The target was immunity protein 8 of a polymorphic toxin system from Nocardia: MNIDVALTVRGLANEREWVGTTDLLVEVFEDERLENEVFVWMGETEDGLFVRAESDYPVIFSGFFRWSAAFEDRLTRRVTALVPHARVAFDWGYPDEE

The starting binder was an antibody Fv, numbered here sequentially along each chain: VH: EVQLVQSGAEVKKPGESLKISCKGSGYDFTYSTIGWVRQMPGKGLEWMGIISIYDSKTRYSPSFQGQVTISADKSISTAYLQWSSLKASDTAMYYCARADMGTEDPQILAYWGQGTLVTVSS VL: QSVLTQPPSVSGAPGQRVTISCTGSSSNIGAGYDVHWYQQLPGTAPKLLIYGNNKRPSGVPDRFSGSKSGTSASLAITGLQSEDEADYYCQSRGESRSSGVFGGGTKLTVL

Co-folded model of the target and the binder:
């Protein structure tokens, strides 16, 4: 199944949270062996600092929906353990359905 | 004050290598994304690619994949654009820009360098 | 060649309103991706003029405004001044998710 990987961590208040969240996302995608497919970048909006991860091209998954449910839960728990007020949003794309 | 200062103009011959630089100051360069933009003489702006300084990961526009190398040295707050073998068609103005402000999709180019003119002729 | 189409030129007299269009497709602007606008004065680097469709960075006068509807975006300039004579570029999402693309650019002439 081809998937557009996309997620954002918002509501980061300072450099420690921003860097810590970036390091966490980089580690997470290295553990998934997606470090060459997923681009992690840091930015700022009116609502605060954010970190975003997204794939440039669709990533091939086997059993995506089972994997994503577990991945979302684990990532959200790890992020909120690091930054309790952070907001994690997942923006998965399904190019096979378009 | 956020500034991006690029290396000076270059006059080169086809087949020569070149590495131009973009040095950031007035902010923490480590946590930024730097984009490179080409403008051929009398033409519009072309998105070339970006680098996340923190982990040195790069993404290229399809038109530029394999044509140039984007890199950085975060210890001196500098990003680079590099050719292994220049062609006459590489004659252009090259801008770097900080791509880490405003919105999440797509990134904006909030602060721009002054540009580096590269002239490649026999 | 560009997936974002702009008129090559527009013109207006001082004090008038002009608009510059940026036409995309259902796969970019029509999919809800943001449009940004840049001004390039003659002989200078581009500068950010409008971001996130309609937001102005600090220092950009409110006579510059942006909008987005359907598959198109528009830059409006009211109270046109001679110093507004420049090239204007829209930018949105490119063919890949992590890249941008510029429109072809519009030369604004102040009569």
């Amino acid at each position: 199944m081809n998937i557009d990987v996309a997620l954002t961590v918002r509501g980061l208040a300072n450099e420690r949270e921003w860097v810590g969240t970036t390091d966490l996302l980089v580690e997470v995608f290295e553990d998934e062996r997606l470090e060459n497919e997923v681009f992690v970048w840091m930015g700022e909006t009116e609502d605060g600092l954010f970190v975003r991860a997204e794939s440039d091209y669709p990533v091939i998954f086997s059993g995506f929906f089972r994997w994503s449910a577990a991945f979302e839960d684990r990532l959200t728990r790890r992020v909120t353990a690091l930054v309790p007020h952070a907001r994690v949003a997942f923006d998965w794309g399904y190019p096979d359905e378009e | 004050e956020v500034q991006l200062v690029q290396s000076g103009a270059e006059v080169k011959k086809p087949g020569e290598s070149l590495k131009i630089s973009c040095k950031g100051s007035g902010y923490d360069f480590t946590y930024s994304t730097i984009g490179w933009v080409r403008q051929m003489p009398g033409k519009g702006l072309e998105w070339m690619g970006i680098i996340s300084i923190y982990d040195s990961k790069t993404r290229y526009s399809p038109s530029f994949q394999g044509q140039v190398t984007i890199s950085a040295d975060k210890s001196i707050s500098t990003a680079y654009l590099q050719w292994s073998s220049l062609k006459a068609s590489d004659t252009a103005m090259y801008y770097c820009a900080r791509a880490d402000m405003g919105t999440e999709d797509p990134q904006i180019l909030a602060y721009w360098g002054q540009g580096t003119l590269v002239t490649v002729s026999s | 060649q560009s997936v974002l189409t702009q008129p090559p030129s527009v013109s207006g007299a001082p004090g008038q309103r002009v608009t510059i269009s940026c036409t995309g497709s259902s796969s970019n602007i029509g999919a809800g991706y943001d449009v940004h606008w840049y001004q390039q004065l003659p002989g200078t680097a581009p500068k950010l003029l409008i971001y996130g469709n309609n937001k102005r960075p600090s220092g950009v006068p409110d006579r510059f405004s942006g909008s987005k509807s359907g598959t198109s975006a528009s830059l409006a300039i009211t109270g046109l001044q001679s110093e507004d004579e420049a090239d204007y570029y829209c930018q949105s999402r490119g063919e890949s998710r992590s890249s941008g693309v510029f429109g072809g650019g519009t030369k604004l002439t102040v009569l």

The site spanned a target helix carrying E15 to D23, strands displaying F39, W41, R10 and E54, and a loop bearing D56. Heavy Y31 and Y54 lay against the helix, heavy I50, S52, K57 and R59 surrounded target F39, and heavy E104 paired with target R10. Light CDR-L3 met target E54 to Y57. All structures and binding effects here are model predictions, and experiments might show otherwise.

The first step combined heavy R59N in CDR-H2 with light R93N in CDR-L3. The mutant was predicted to bind less avidly than the starting design. Heavy R59 had hydrogen-bonded to the backbone of target N36 and rested against F39 and D56, while light R93 had formed a salt bridge with target E54. The variant had no reliable pose, but short, neutral asparagines plausibly served this acidic patch less well.

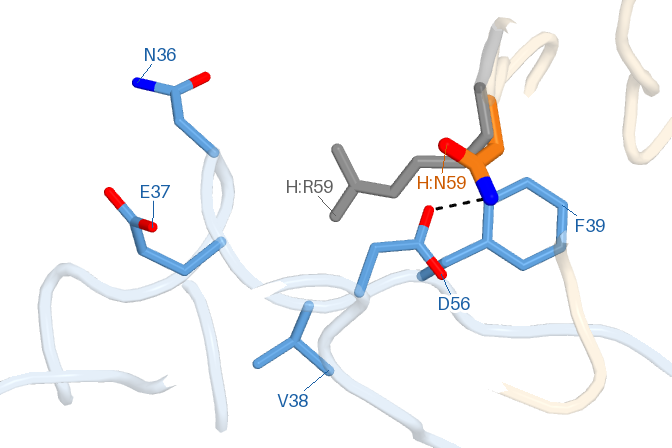
Heavy R59N near target N36, F39 and D56, with the old side chain gray, the new one orange and target residues blue. Only one of the repeated predictions is pictured each time, with dashes for its possible hydrogen bonds; the text counts only contacts that most of the models share.

Relative to the starting design, heavy E104L in CDR-H3 weakened the predicted association. The glutamate had formed a salt bridge with target R10 and leaned on F50. Leucine could not be placed with confidence. It might suit an aromatic neighbor, but it cannot pair with arginine, which suggested that the charge mattered.

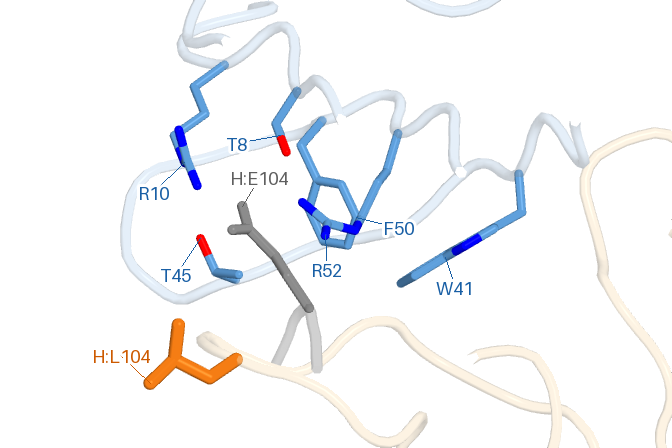
Heavy E104L, overlaid on the earlier pose, near target R10, F50 and R52.

Given heavy E104I and light S98R, the binder was expected to bind far worse. Isoleucine again removed the partner of target R10. Light S98 had hydrogen-bonded to target D56 through both backbone and side chain, a close fit that bulky arginine might have disrupted despite its complementary charge. No dependable structure was available to check this.

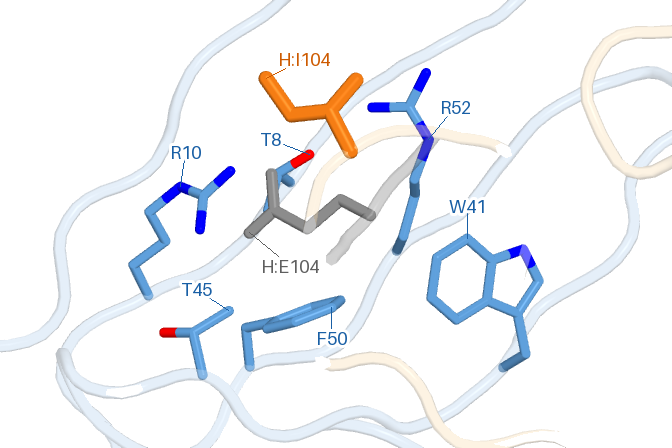
Heavy E104I beside target R10, W41 and F50.

The mutant with heavy Y31N in CDR-H1 and light R93L was predicted to bind far less avidly than the starting design. Heavy Y31 had hydrogen-bonded to target E15 and covered W18, V19 and M42, a largely nonpolar surface too broad for asparagine. Leucine could not keep the salt bridge to target E54. Either loss could have contributed, and the new pose was uncertain.

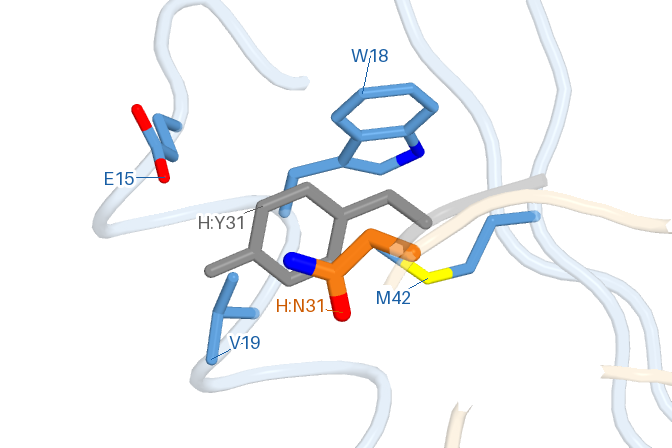
Heavy Y31N, overlaid on the earlier pose, with target E15, W18, V19 and M42.

Relative to the starting design, heavy S52D in CDR-H2 with heavy D105E in CDR-H3 greatly weakened the modelled association. Heavy S52 had touched target F39, whereas heavy D105 had no lasting contact. Burying a carboxylate beside an aromatic ring is costly, which offered one explanation, though the edits were not separated and the pose was unresolved.

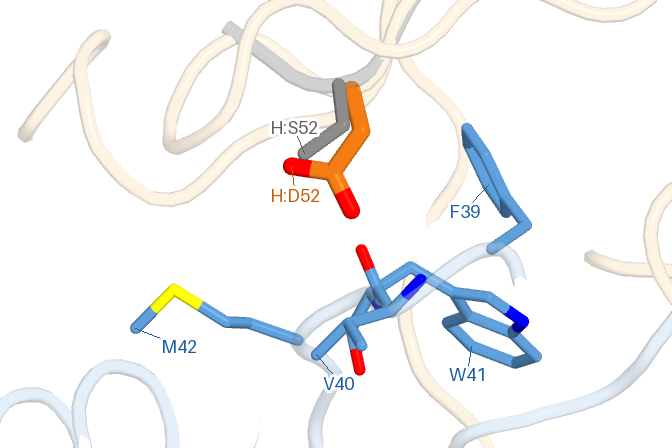
Heavy S52D, overlaid on the earlier pose, along target F39 to M42.

With heavy Y54T and R59L, both in CDR-H2, the binder was expected to bind far worse. Heavy Y54 had lain across target V19, T22 and D23 and hydrogen-bonded to D23. Threonine probably lacked the reach, and leucine's side chain could not replace the arginine's hydrogen bond. No trustworthy pose emerged, and the starting design remained the best so far.

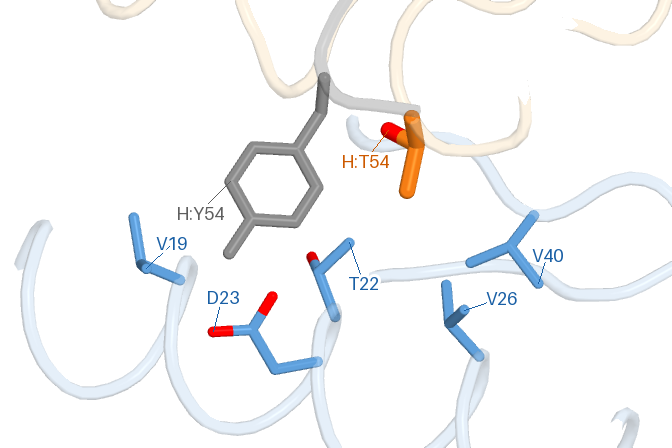
Heavy Y54T facing target V19, T22 and D23.

The light S96I and R97K mutant, edited in CDR-L3, was predicted to bind more avidly than the starting design. Light I96 touched target D56 and Y57 as serine had, but offered more nonpolar surface. Light K97 kept the backbone hydrogen bond to target D56, exchanged a salt bridge with E54 for one with D4, and no longer sat near the positive R52. Elsewhere, light K55 gained a salt bridge to target E46, although light R93 now lay near target R52. Better packing or better charge placement could explain the gain. Both edits were carried forward.

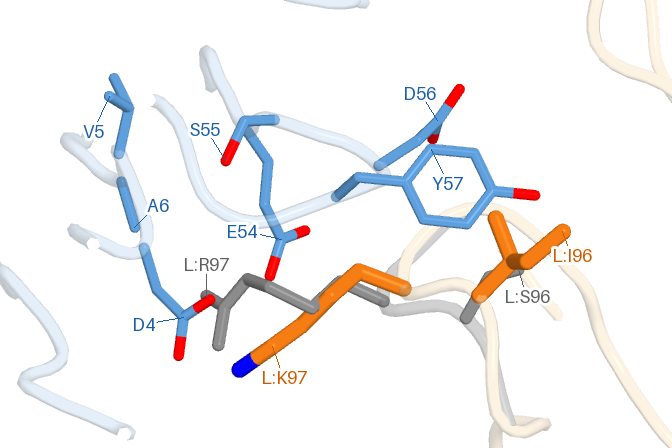
Light S96I and R97K with target D4, E54, D56 and Y57.

Relative to this new best design, heavy Y54N weakened the predicted association. Tyrosine had covered target V19, T22, D23 and M42, whereas asparagine only grazed T22, D23 and V26 and lost the hydrogen bond to D23. Heavy Y31 also lost its packing against target E15 and W18, though heavy K57 gained contact with target E35. Removing one ring appeared to loosen its neighbor's hold on the helix.

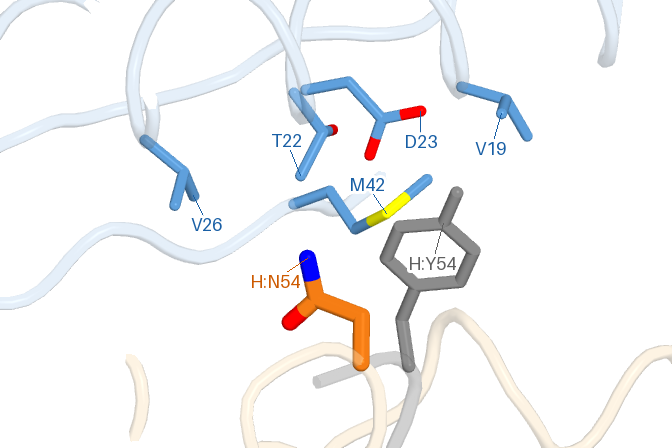
Heavy Y54N near target T22, D23 and V26.

Given heavy R59Y, the binder was expected to bind far worse. In the best design so far, this arginine hydrogen-bonded to the backbone of target V38, lay against F39 and formed a salt bridge with D56. Tyrosine's position could not be established, but a rigid, neutral ring was unlikely to fill all those roles.

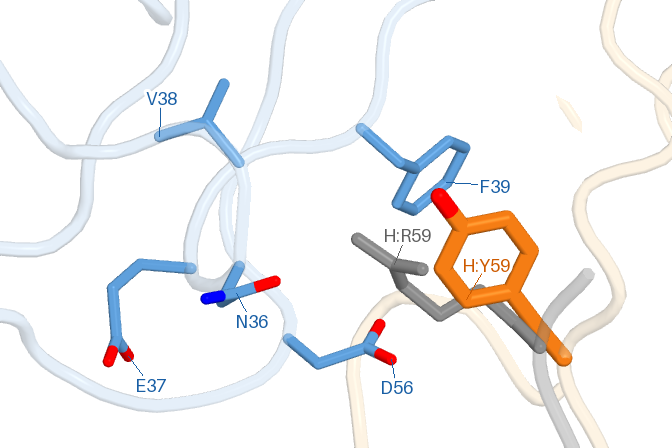
Heavy R59Y among target V38, F39 and D56.

The heavy S52H mutant was predicted to bind more avidly than the best design so far. Serine had touched only target F39. Histidine reached W41 and M42 as well, and hydrogen-bonded to the backbone of V40 and M42. Its ring can both pack and donate or accept hydrogen bonds, which seemed to suit a strand offering nonpolar side chains beside available backbone groups. The edit was kept.

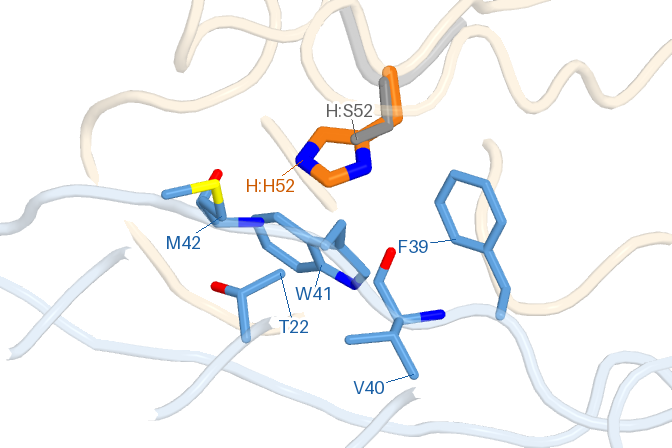
Heavy S52H along target F39, V40, W41 and M42.

Relative to the best design so far, heavy E104R with light S98E greatly weakened the computed association. Heavy E104 had paired with target R10, and light S98 had hydrogen-bonded to target D56 and touched F39. Although the pose was uncertain, repulsion was plausible at both places: arginine against arginine, and glutamate against aspartate.

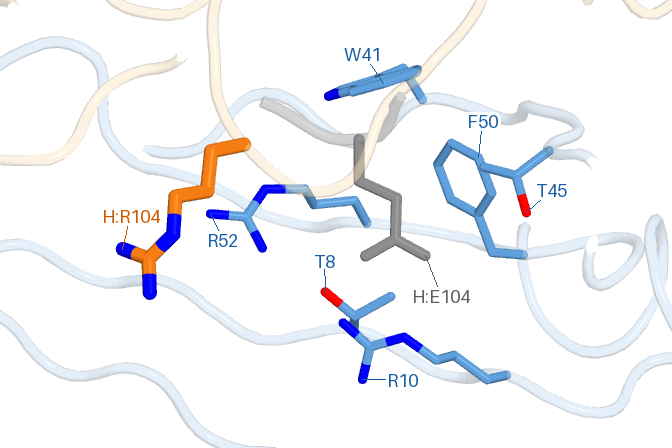
Heavy E104R, overlaid on the earlier pose, near target R10, F50 and R52.

With heavy K57T and E104R, the binder was likewise expected to bind far worse. Heavy K57, in CDR-H2, had only brushed target E35, V38 and F39. Reversing the charge opposite target R10 was therefore the likelier cause, although this step neither isolated it nor yielded a reliable structure.

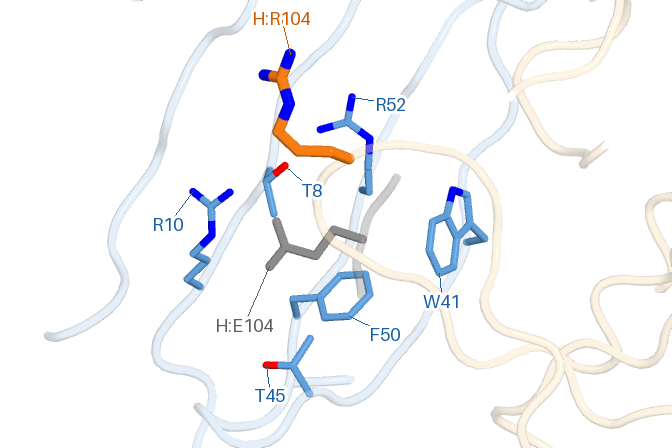
Heavy E104R, overlaid on the earlier pose, with target T8, R10 and F50.

The heavy H52F and Q107K mutant was predicted to bind far less avidly than the best design so far. Phenylalanine kept a ring but lacked the nitrogens needed to hydrogen-bond to target V40 and M42. Heavy Q107, in CDR-H3, had no stable contact by then, yet an added positive charge there could also have hurt. The variant could not be placed well enough to tell.

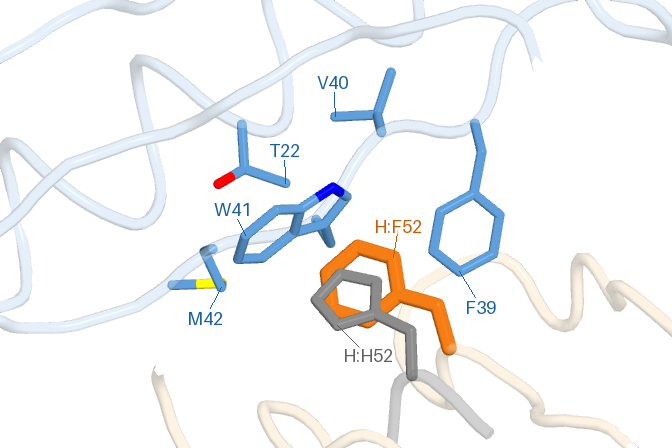
Heavy H52F beside target F39 to M42.

Relative to the best design so far, heavy Y54I with light R93P greatly weakened the predicted association. Isoleucine lacked the ring that had covered the target helix and the hydroxyl to bond with D23. Proline removed the salt bridge to target E54 and may have distorted CDR-L3. With no credible pose, these explanations remained inferences.

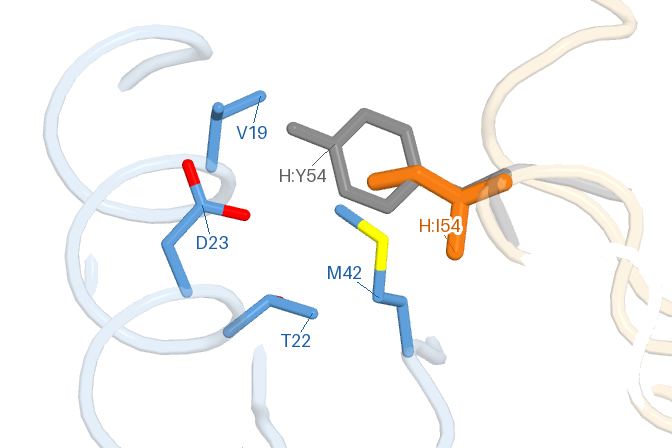
Heavy Y54I, overlaid on the earlier pose, with target V19, T22, D23 and M42.

Given heavy M101Q and G102Y in CDR-H3, the binder was expected to bind better. Heavy Q101 skimmed target E44 as methionine had, and heavy Y102 kept glycine's backbone hydrogen bond to the same residue. Light S98 lost its contact with target F39. These contacts did not explain the gain. Both edits were carried forward.

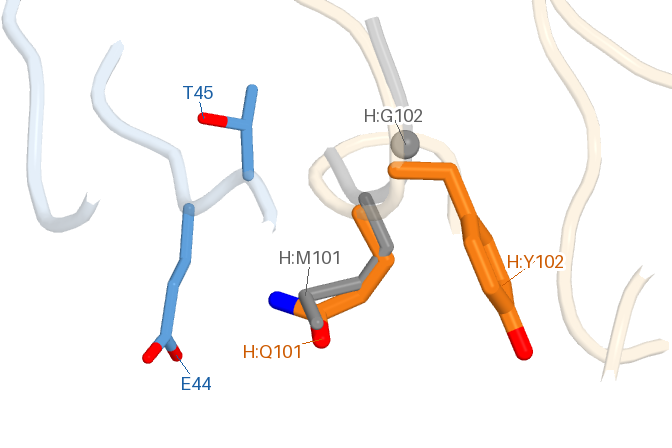
Heavy M101Q and G102Y near target E44 and T45.

The heavy E104D mutant was predicted to bind less avidly than the best design so far. Aspartate kept the charge but lost the salt bridge to target R10 and the contact with F50, resting against R52 instead. Heavy D100 lost its backbone hydrogen bond to target E44, and new contacts from heavy K57 to target E35 and heavy Q101 to target G43 apparently did not compensate. Being shorter by one methylene, aspartate suggested that reach mattered along with charge.

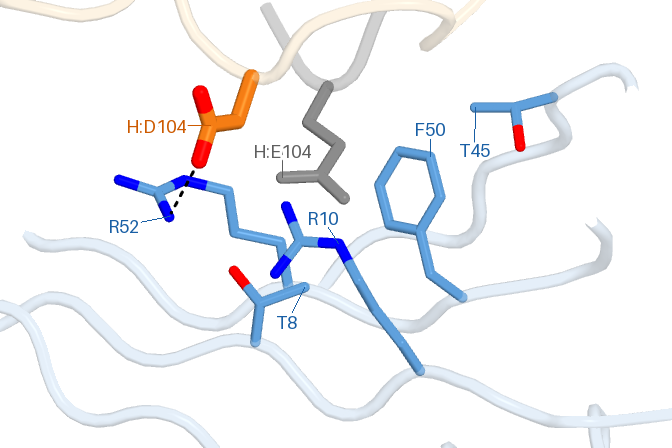
Heavy E104D among target R10, F50 and R52.

The best design overall carried heavy S52H, M101Q and G102Y with light S96I and R97K, and was predicted to bind far better than the start: VH: EVQLVQSGAEVKKPGESLKISCKGSGYDFTYSTIGWVRQMPGKGLEWMGIIHIYDSKTRYSPSFQGQVTISADKSISTAYLQWSSLKASDTAMYYCARADQYTEDPQILAYWGQGTLVTVSS VL: QSVLTQPPSVSGAPGQRVTISCTGSSSNIGAGYDVHWYQQLPGTAPKLLIYGNNKRPSGVPDRFSGSKSGTSASLAITGLQSEDEADYYCQSRGEIKSSGVFGGGTKLTVL

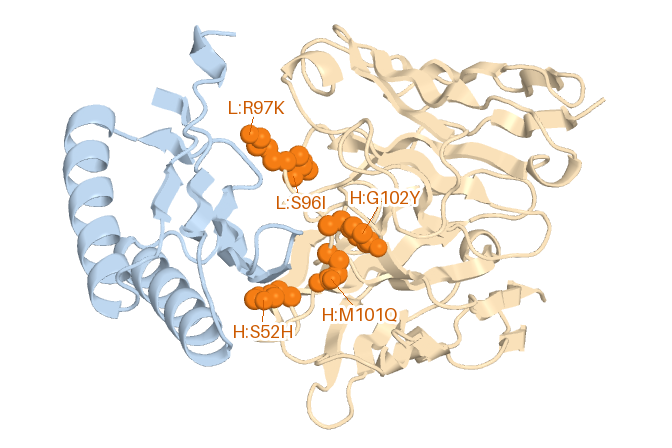
The whole final complex, with the target pale blue, the binder pale orange and side chains that differ from the start as orange spheres.

The predictions favored tyrosines at heavy 31 and 54 to cover the target helix and hydrogen-bond to its acids, and histidine at heavy 52 to engage both side chains and backbone along target F39 to M42. They also favored long charged side chains: arginine at heavy 59 for target D56 and glutamate at heavy 104 for target R10. Single edits supported the choices at heavy 52, 54, 59 and 104. Evidence came only from paired edits for heavy Y31, for heavy Q101 and Y102 beside target E44, and for light R93, I96, K97 and S98 on the acidic patch of target D4, E54 and D56. The predictions argued against shrinking the helix-facing tyrosines, replacing heavy R59, or shortening, neutralizing or reversing heavy E104. More tentatively, they disfavored aspartate or phenylalanine at heavy 52, removing light R93, and large charged residues at light 98.